A binder for this site on the toxin component of a toxin-antitoxin system from an unclassified Sulfuricurvum had to meet two kinds of chemistry at once: a helix with exposed nonpolar side chains, and neighboring strands and loops rich in lysine. The binding effects and structures described here all came from prediction, not measurement.

Target sequence: MQKMIIDGNFRITSSALIDAAMIDYDSKEIKRIVLSLVPKDFYKSMPSHKNEMFWQDVYHKTIQEDGITLYIKLQIVKDAIIISFKEK

Starting nanobody: QVKLEESGGGLVQAGGSLRLSCAASERISGRYAMAWFRQAPGAEREFVAVIIWSSGKTYYADSVKGRFTISRDNAKVTVYLQMNNLKREDTAVYFCAVHVRDSDDPDDDGDVYWGQGTQVTVSS

In silico complex, binder last:
């Protein structure tokens, strides 16, 4: 996952960009936070509502400086796609 | 299904101003936001601004803060983008978007509906 993001093999959905903007996170901050995810942040896996053959991983990441917890959903098929990035 | 009609694009000299409009074809149920994105040739679509419909609260990309203003007309479900002090790097196709989330389920990503885009070209 981190290797794909570092190599530029990832995308961010429009809904994730909109939700992130509401908490003052731009695409650079989204990328930085996703690269910082560790196994302890993992919450669950779920199938995509749009295509049940694709699996999506949900993380809960607490940002200590701001006291907020983020809901982050990633889909890893060929490329990493950030499906959701919003305050929990 | 919501349809979005954009207008107001065109050619403008650097330092100039344009006002974009986007009208929704019908009232939108649920919680929603209206947004502007832009896409330059060969680039990915980039967030510009969003207005939360219920509260009127606005958010902007850093690259446009202080120069662009998003606003609304509640009666017509119409969003505007006032673009001042335009720069050559603002040249792009500007897209109107509606982000609808009518569920409290955190696993619901919502839906995004797009307009056709309107060209803005900033010349020197």
């Amino acid at each position: 996952m981190q290797k794909m993001i570092i190599d530029g093999n990832f995308r961010i959905t429009s809904s994730a960009l909109i939700d992130a903007a509401m908490i003052d996170y731009d695409s650079k901050e989204i990328k930085r936070i996703v690269l910082s995810l560790v196994p302890k942040d993992f919450y669950k896996s779920m199938p995509s509502h749009k295509n049940e053959m694709f699996w999506q991983d949900v993380y809960h990441k607490t940002i200590q400086e701001d006291g907020i917890t983020l809901y982050i959903k990633l889909q890893i098929v060929k490329d990493a796609i950030i499906i959701s990035f919003k305050e929990k | 299904q919501v349809k979005l009609e954009e207008s107001g694009g065109g050619l403008v000299q650097a330092g100039g101003s344009l006002r974009l409009s986007c009208a929704a074809s019908e009232r939108i149920s649920g919680r929603y936001a209206m947004a502007w994105f832009r896409q330059a040739p060969g680039a990915e679509r980039e967030f510009v601004a969003v207005i939360i419909w219920s509260s009127g609260k606005t958010y902007y990309a850093d690259s446009v803060k202080g120069r662009f203003t998003i606003s609304r007309d509640n009666a017509k479900v119409t969003v505007y983008l006032q673009m001042n002090n335009l720069k050559r790097e603002d040249t792009a196709v500007y897209f109107c978007a509606v982000h609808v989330r009518d569920s409290d389920d955190p696993d619901d990503d919502g839906d995004v509906y797009w307009g056709q885009g309107t060209q803005v070209t900033v010349s020197s």

Numbering runs sequentially along each chain, without an antibody scheme. The nanobody began with its framework, CDR1 and CDR2 against the target's helix around Ile18, Ala21 and Met22, while CDR3 stretched from that helix to the target's Lys44, Lys73 and Lys86. Each mutant was compared with the parent sequence, the best design up to that point.

## Mutant 1: position 106

The substitution p.Pro106Phe replaced a CDR3 proline whose backbone hydrogen-bonded to the target's Lys86. It seemed from the prediction to favor binding, and was carried forward. Phe106 kept that bond and packed against the target's Tyr71, Lys86 and Lys88, probably because a ring suits both a tyrosine and the hydrocarbon stems of lysines. Elsewhere, framework Lys65 gained a salt bridge to the target's Asp24.

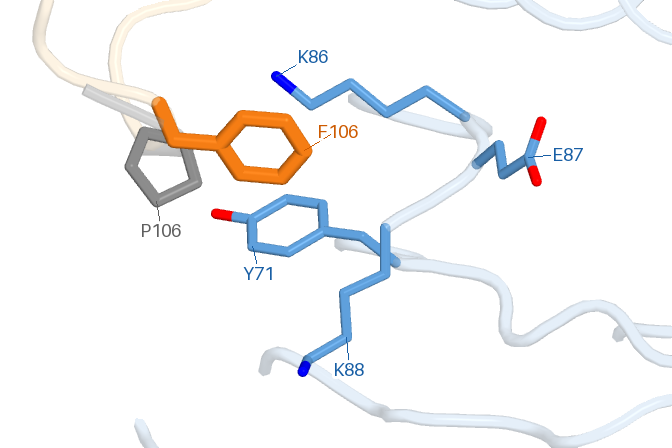
Close-up of p.Pro106Phe by target Tyr71, Lys86 and Lys88, with the old side chain gray, the new one orange and target residues blue. Throughout, dashed lines are the polar contacts of just the one model drawn; only those that persist from model to model count as bonds in the text.

## Mutant 2: positions 106, 107 and 112

Next came p.Phe106Tyr, p.Asp107Glu and p.Val112Asn, all in CDR3. Besides the ring's packing, these involved Asp107, which bridged to the target's Lys44, bonded to Tyr71 and Lys73 and lay against Met46, and Val112, which rested on the target's Ser15. Should they be adopted, the model indicated, the target would be held far more weakly. No reliable pose emerged. A longer acid may have misfitted the closely specified Asp107 site, but no substitution was isolated.

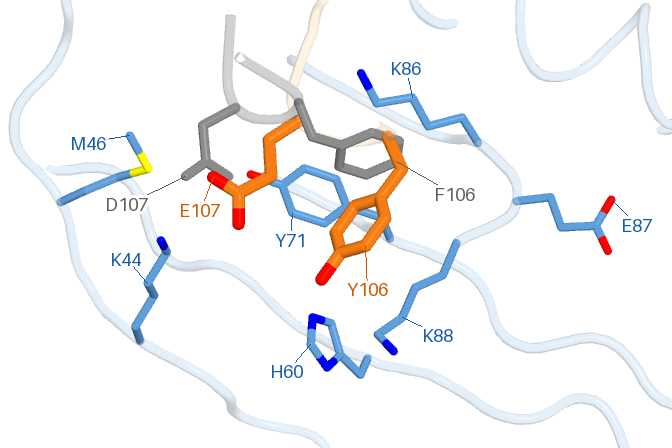
p.Asp107Glu and p.Phe106Tyr near target Lys44, Met46, Tyr71 and Lys86.

## Mutant 3: positions 106, 107 and 109

Here p.Phe106Trp enlarged the ring, while p.Asp107Asn and p.Asp109Gln neutralized CDR3 acids paired with the target's Lys44 and with Lys73 and Lys86, respectively. When these went into the binder, predicted affinity fell steeply. Again the complex could not be modelled with confidence, plausibly because amides cannot balance the lysines' charge.

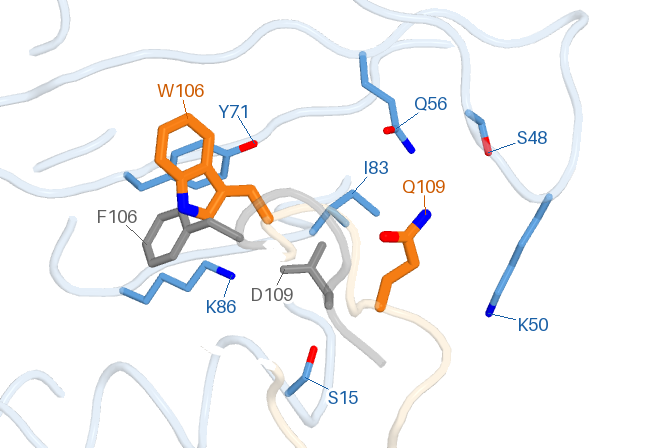
p.Phe106Trp and p.Asp109Gln, with target Gln56, Tyr71, Ile83 and Lys86.

## Mutant 4: positions 31 and 99

This mutant paired p.Arg31Ile, at a CDR1 position without steady target contact, with p.His99Leu, where the CDR3 histidine lay on the target's Ser15 and Ile18. Swapping them in left a stronger predicted binder, the new parent sequence. Leu99 touched the same residues and Ile31 remained unengaged. Leucine may have matched the target's isoleucine better, though the loss of the arginine could also have contributed.

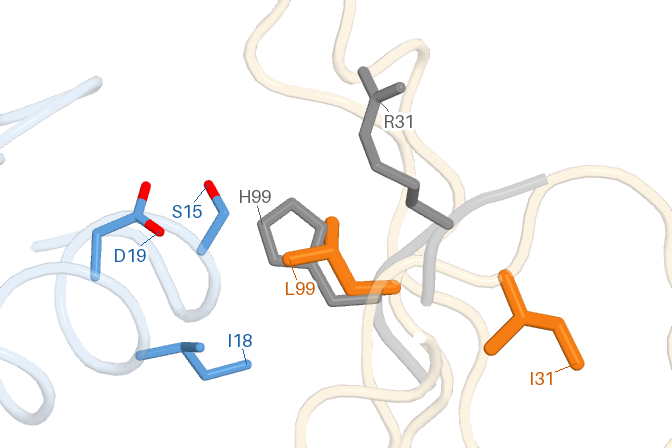
p.His99Leu and p.Arg31Ile, with target Ser15, Ile18 and Asp19.

## Mutant 5: positions 101 and 106

In CDR3, p.Arg101Tyr removed the salt-bridge partner of the target's Asp19, and p.Phe106Asp the ring beside the target's Tyr71. The pair appeared strongly unfavorable to modelled binding. With no dependable pose, I could only suspect the cost of giving up a charge pair and a packing surface together.

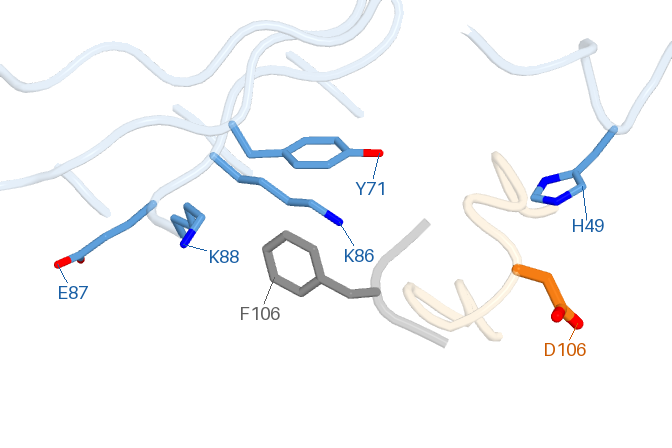
p.Phe106Asp laid onto the earlier design's pose, near target Tyr71, Lys86 and Lys88.

## Mutant 6: positions 106, 108 and 111

Alongside p.Phe106Trp, CDR3 received p.Asp108Ser and p.Asp111Pro. Asp108 had only grazed the target's His49 and Lys86, whereas Asp111 bridged to its Lys50. With these adopted, the computed grip was much weaker. Trp106 reproduced the phenylalanine's contacts and Ser108 brushed His49, but Pro111 had no steady partner. The lost bridge or a backbone constrained by proline could have been responsible.

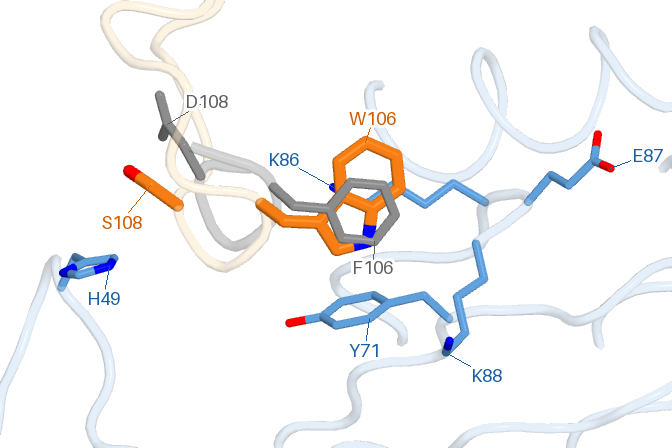
p.Phe106Trp and p.Asp108Ser beside target His49, Tyr71 and Lys86.

## Mutant 7: position 109

Alone, p.Asp109Gly deleted a side chain that paired with the target's Lys73 and packed on Ile83. Once it was in the binder, predicted affinity dropped sharply. Gly109 merely skimmed the target's Ser15. The carboxylate probably anchored this part of CDR3, and glycine may also have loosened the loop.

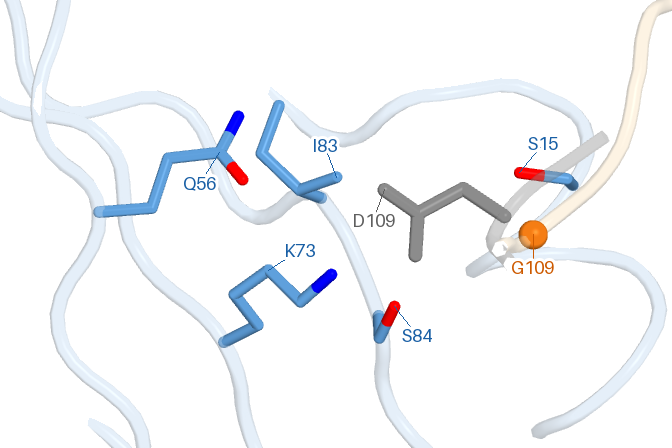
p.Asp109Gly among target Ser15, Lys73, Ile83 and Ser84.

## Mutant 8: position 108

The substitution p.Asp108Glu lengthened the acid at the edge of the target's His49 and Lys86. Swapping it in gave a weaker binder in the model. Glu108 made the same marginal contacts, so these did not explain the decline.

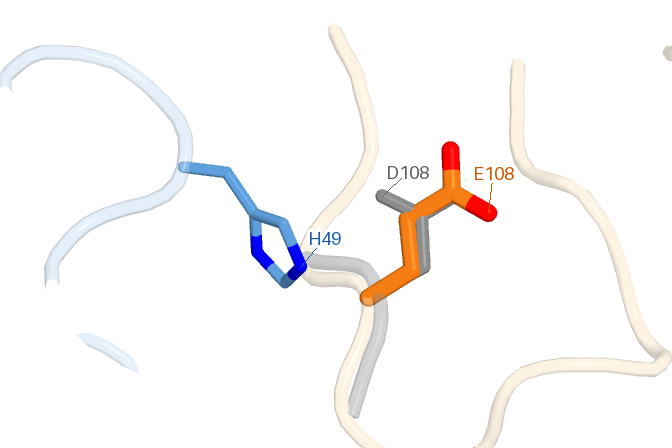
p.Asp108Glu next to target His49.

## Mutant 9: positions 101 and 106

With p.Arg101Asp and p.Phe106Asp, acids replaced the arginine paired with the target's Asp19 and the ring on its Tyr71. The combination looked very unfavorable to predicted binding. No pose was trustworthy, although repulsion from Asp19, compounded by lost packing, would be a reasonable explanation.

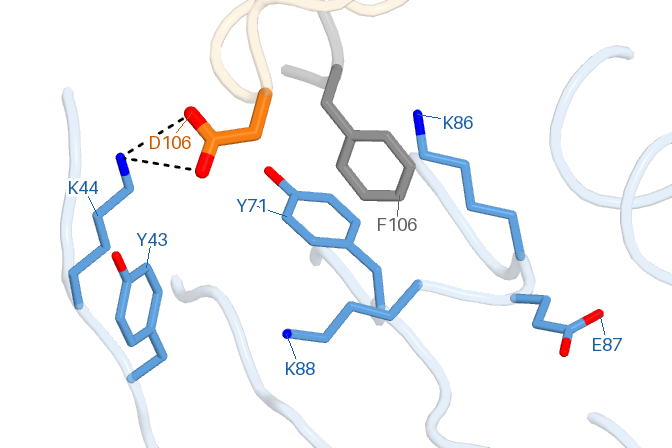
p.Phe106Asp with target Lys44, Tyr71, Lys86 and Lys88.

## Mutant 10: positions 59, 99 and 108

This mutant combined p.Tyr59Gly, p.Leu99Phe and p.Asp108Phe. CDR2's Tyr59 had packed on the target's Met22, Leu99 on Ser15 and Ile18, and Asp108 had scarcely reached His49. With all three adopted, the target was predicted to be held more tightly, and this became the parent sequence.

Phe99 extended its coverage to the target's Ser14, Phe108 packed on His49, and Gly59 made little contact. The binder's Tyr32 now packed on the target's Ile18 and hydrogen-bonded to Asp19, and its Arg101 bonded to the target's Ser15. Better seating on the helix seemed likely, though the credit could not be divided.

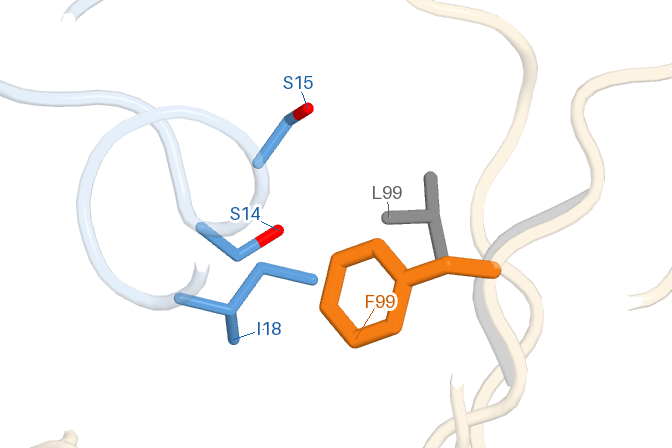
p.Leu99Phe against target Ser14, Ser15 and Ile18.

## Mutant 11: positions 58 and 108

Here p.Thr58Ala trimmed a CDR2 residue just touching the target's Met22, and p.Phe108Asp removed the ring on the target's His49. When both went in, predicted affinity held about level, and the parent sequence stayed. Ala58 and Asp108 made only glancing contacts, while the binder's Val50 gained packing on Met22. Unless effects cancelled, Phe108 had contributed little.

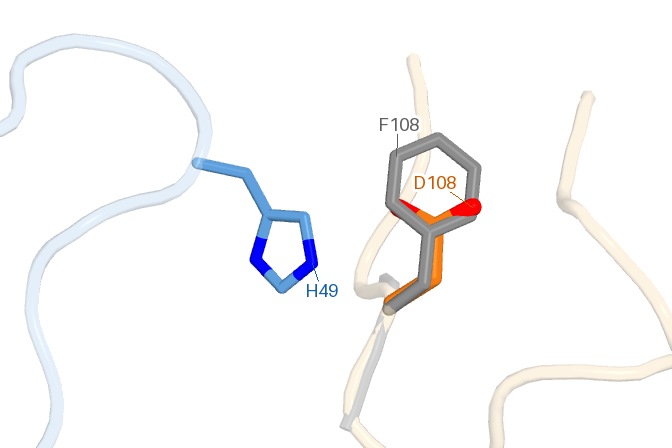
p.Phe108Asp beside target His49.

## Mutant 12: position 59

The substitution p.Gly59Leu added a side chain where glycine hardly met the target's Ala21 and Met22. Swapping it in left a far weaker predicted binder. Leu59 packed on both, but the bridge from binder Lys65 to target Asp24 disappeared. Tyrosine had coexisted with that bridge, so I suspected an awkward fit rather than size alone.

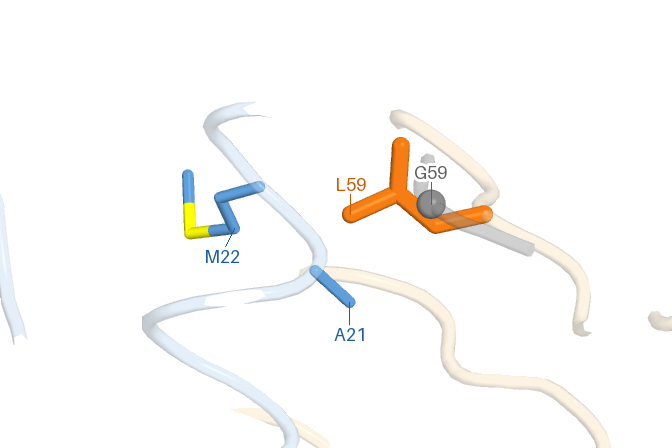
p.Gly59Leu facing target Ala21 and Met22.

## Mutant 13: positions 99 and 106

Together, p.Phe99His and p.Phe106Asp replaced the rings on the target's helix and beside its Tyr71. They seemed highly unfavorable to computed binding. His99 packed only on the target's Ser15, and binder Tyr32 lost its hold on the helix. Asp106 stayed on Tyr71 and bridged to the target's Lys88, but that charge pair apparently could not repay the lost nonpolar contact.

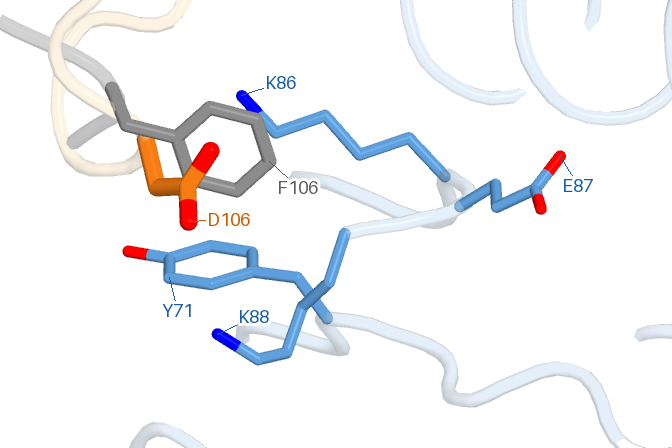
p.Phe106Asp by target Tyr71, Lys86 and Lys88.

## Mutant 14: positions 59, 108 and 112

The substitutions were p.Gly59Pro, p.Phe108Ser and p.Val112Ala, at positions that respectively grazed the target's Ala21 and Met22, packed on His49 and brushed Ser14. Were they adopted, the expected hold would be weaker. Pro59 packed on the helix, while Ser108 and Ala112 offered little or no contact. As with leucine at 59, the binder's Lys65 lost its bridge, a possible shared cause.

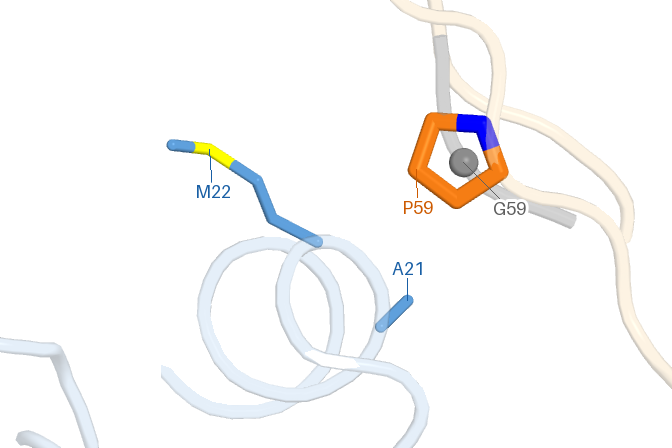
p.Gly59Pro against target Ala21 and Met22.

## Mutant 15: positions 33, 99 and 106

Here p.Ala33Ile enlarged a CDR1 residue just reaching the target's Ile18, while p.Phe99Tyr and p.Phe106Trp enlarged the rings on its helix and Tyr71. On their introduction, modelled affinity fell a long way. Ile33 reached the target's Met22, Tyr99 bonded to Asp19 and Trp106 added Glu87. However, binder Tyr32 lost its helix contacts and Phe47 left the target's Ile18, suggesting that added bulk displaced useful neighbors.

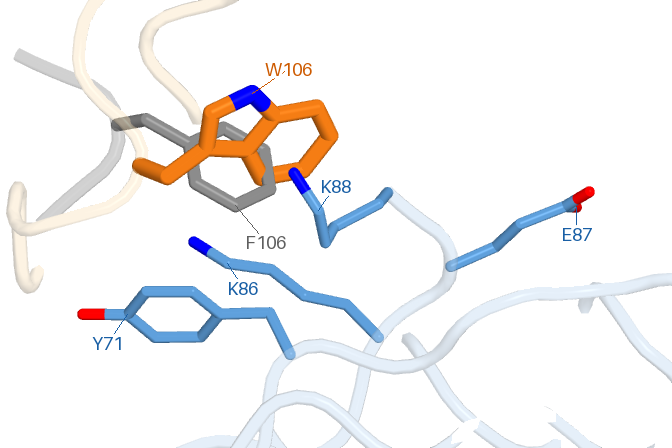
p.Phe106Trp with target Tyr71, Lys86, Glu87 and Lys88.

## Mutant 16: positions 52, 99 and 109

This mutant carried p.Ile52Leu, p.Phe99Asp and p.Asp109Ser. CDR2's Ile52 had lain on the target's Met22, Phe99 on the helix, and Asp109 had engaged Lys73 and Ser84. Swapping them in produced a weaker predicted binder. Leu52 kept its packing, Asp99 hydrogen-bonded to the target's Ser15, and Ser109 to Ser15 and Lys73. These bonds were probably poor compensation for a ring and a salt bridge.

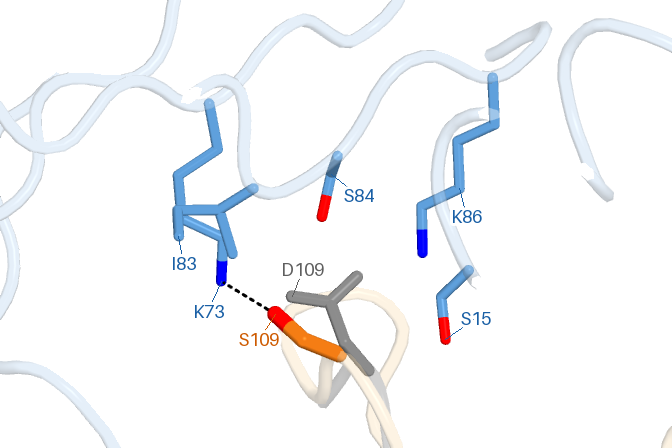
p.Asp109Ser near target Ser15, Lys73 and Ser84.

## Mutant 17: position 99

By itself, p.Phe99Trp widened the ring covering the target's Ser14, Ser15 and Ile18. It appeared markedly unfavorable to predicted binding. Trp99 kept those contacts and bonded to Ser15, but binder Arg101 lost both Ser15 and Asp19, and Tyr32 came off Ile18. The indole most likely crowded its neighbors.

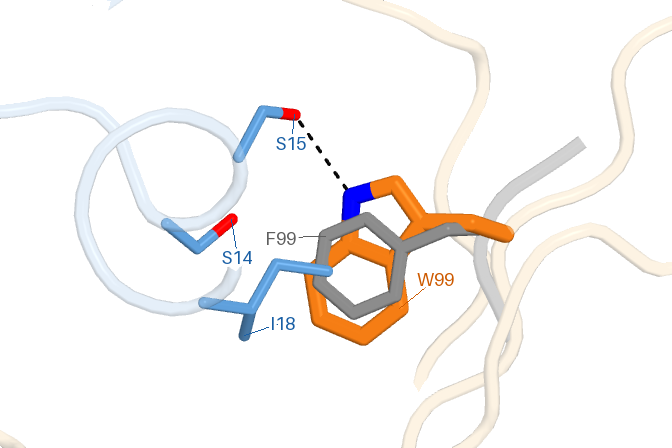
p.Phe99Trp over target Ser14, Ser15 and Ile18.

## Mutant 18: positions 59, 106 and 109

The substitutions p.Gly59Lys, p.Phe106Ile and p.Asp109Glu altered the glycine near the target's Met22, the ring on Tyr71 and the acid paired with Lys73. Should they be adopted, the model suggested, the target would be held about equally tightly, so the parent sequence stood. Lys59 packed on the helix and took over the target's Asp24 from binder Lys65. Ile106 still packed on the target's Tyr71 and Lys88, and Glu109 still bridged to Lys73. Each role seemed preserved, though gains and losses may have cancelled.

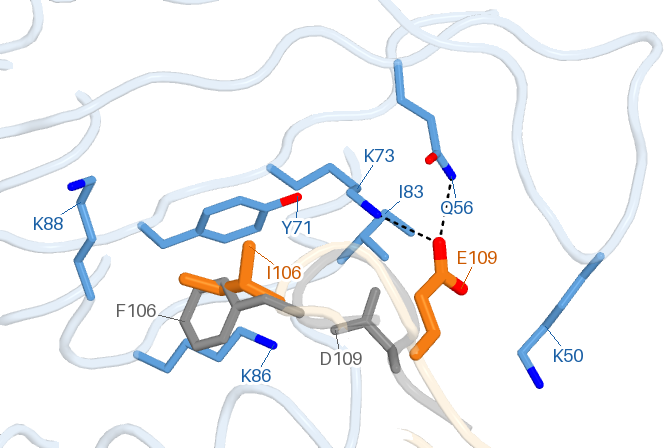
p.Asp109Glu and p.Phe106Ile, with target Gln56, Tyr71, Lys73 and Lys88.

## The resulting design

The best design was mutant 10, which differed from the start by p.Arg31Ile, p.Tyr59Gly, p.His99Phe, p.Pro106Phe and p.Asp108Phe. Its interface was modelled confidently, and its predicted binding was far better than the starting nanobody's.

Final sequence: QVKLEESGGGLVQAGGSLRLSCAASERISGIYAMAWFRQAPGAEREFVAVIIWSSGKTGYADSVKGRFTISRDNAKVTVYLQMNNLKREDTAVYFCAVFVRDSDDFDFDGDVYWGQGTQVTVSS

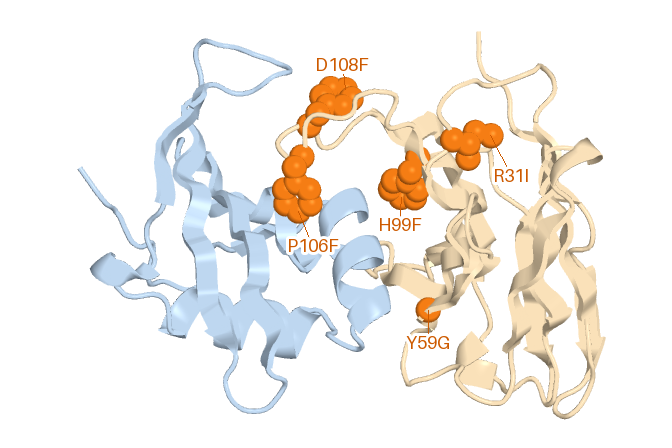
The whole final complex, with the target pale blue, the binder pale orange and side chains that differ from the start as orange spheres.

## What this target wanted

On the target's helix, the predictions favored nonpolar cover of limited size. Phenylalanine at binder position 99 served well, with Tyr32, Phe37, Phe47 and Val50 also on the target's Ile18, and Ile52 on its Met22. Tryptophan at 99 was costly, and polar replacements there fared poorly in combination. Across the site, the predictions favored a hydrophobic residue at 106 against the target's Tyr71 and Lys88, phenylalanine or perhaps isoleucine; every mutant with aspartate, tyrosine or tryptophan there lost ground, though always in company.

The favored designs also kept their charges paired: an acid at binder position 109 for the target's Lys73, Asp107 for its Lys44, Arg101 for its Asp19, and a lysine for its Asp24. Only the case for 109 rested on a single substitution. Position 108 seemed to accept phenylalanine or aspartate, with glutamate less favored. Above all, the predictions argued against added packing that cost an existing salt bridge, as with leucine at 59 and tryptophan at 99.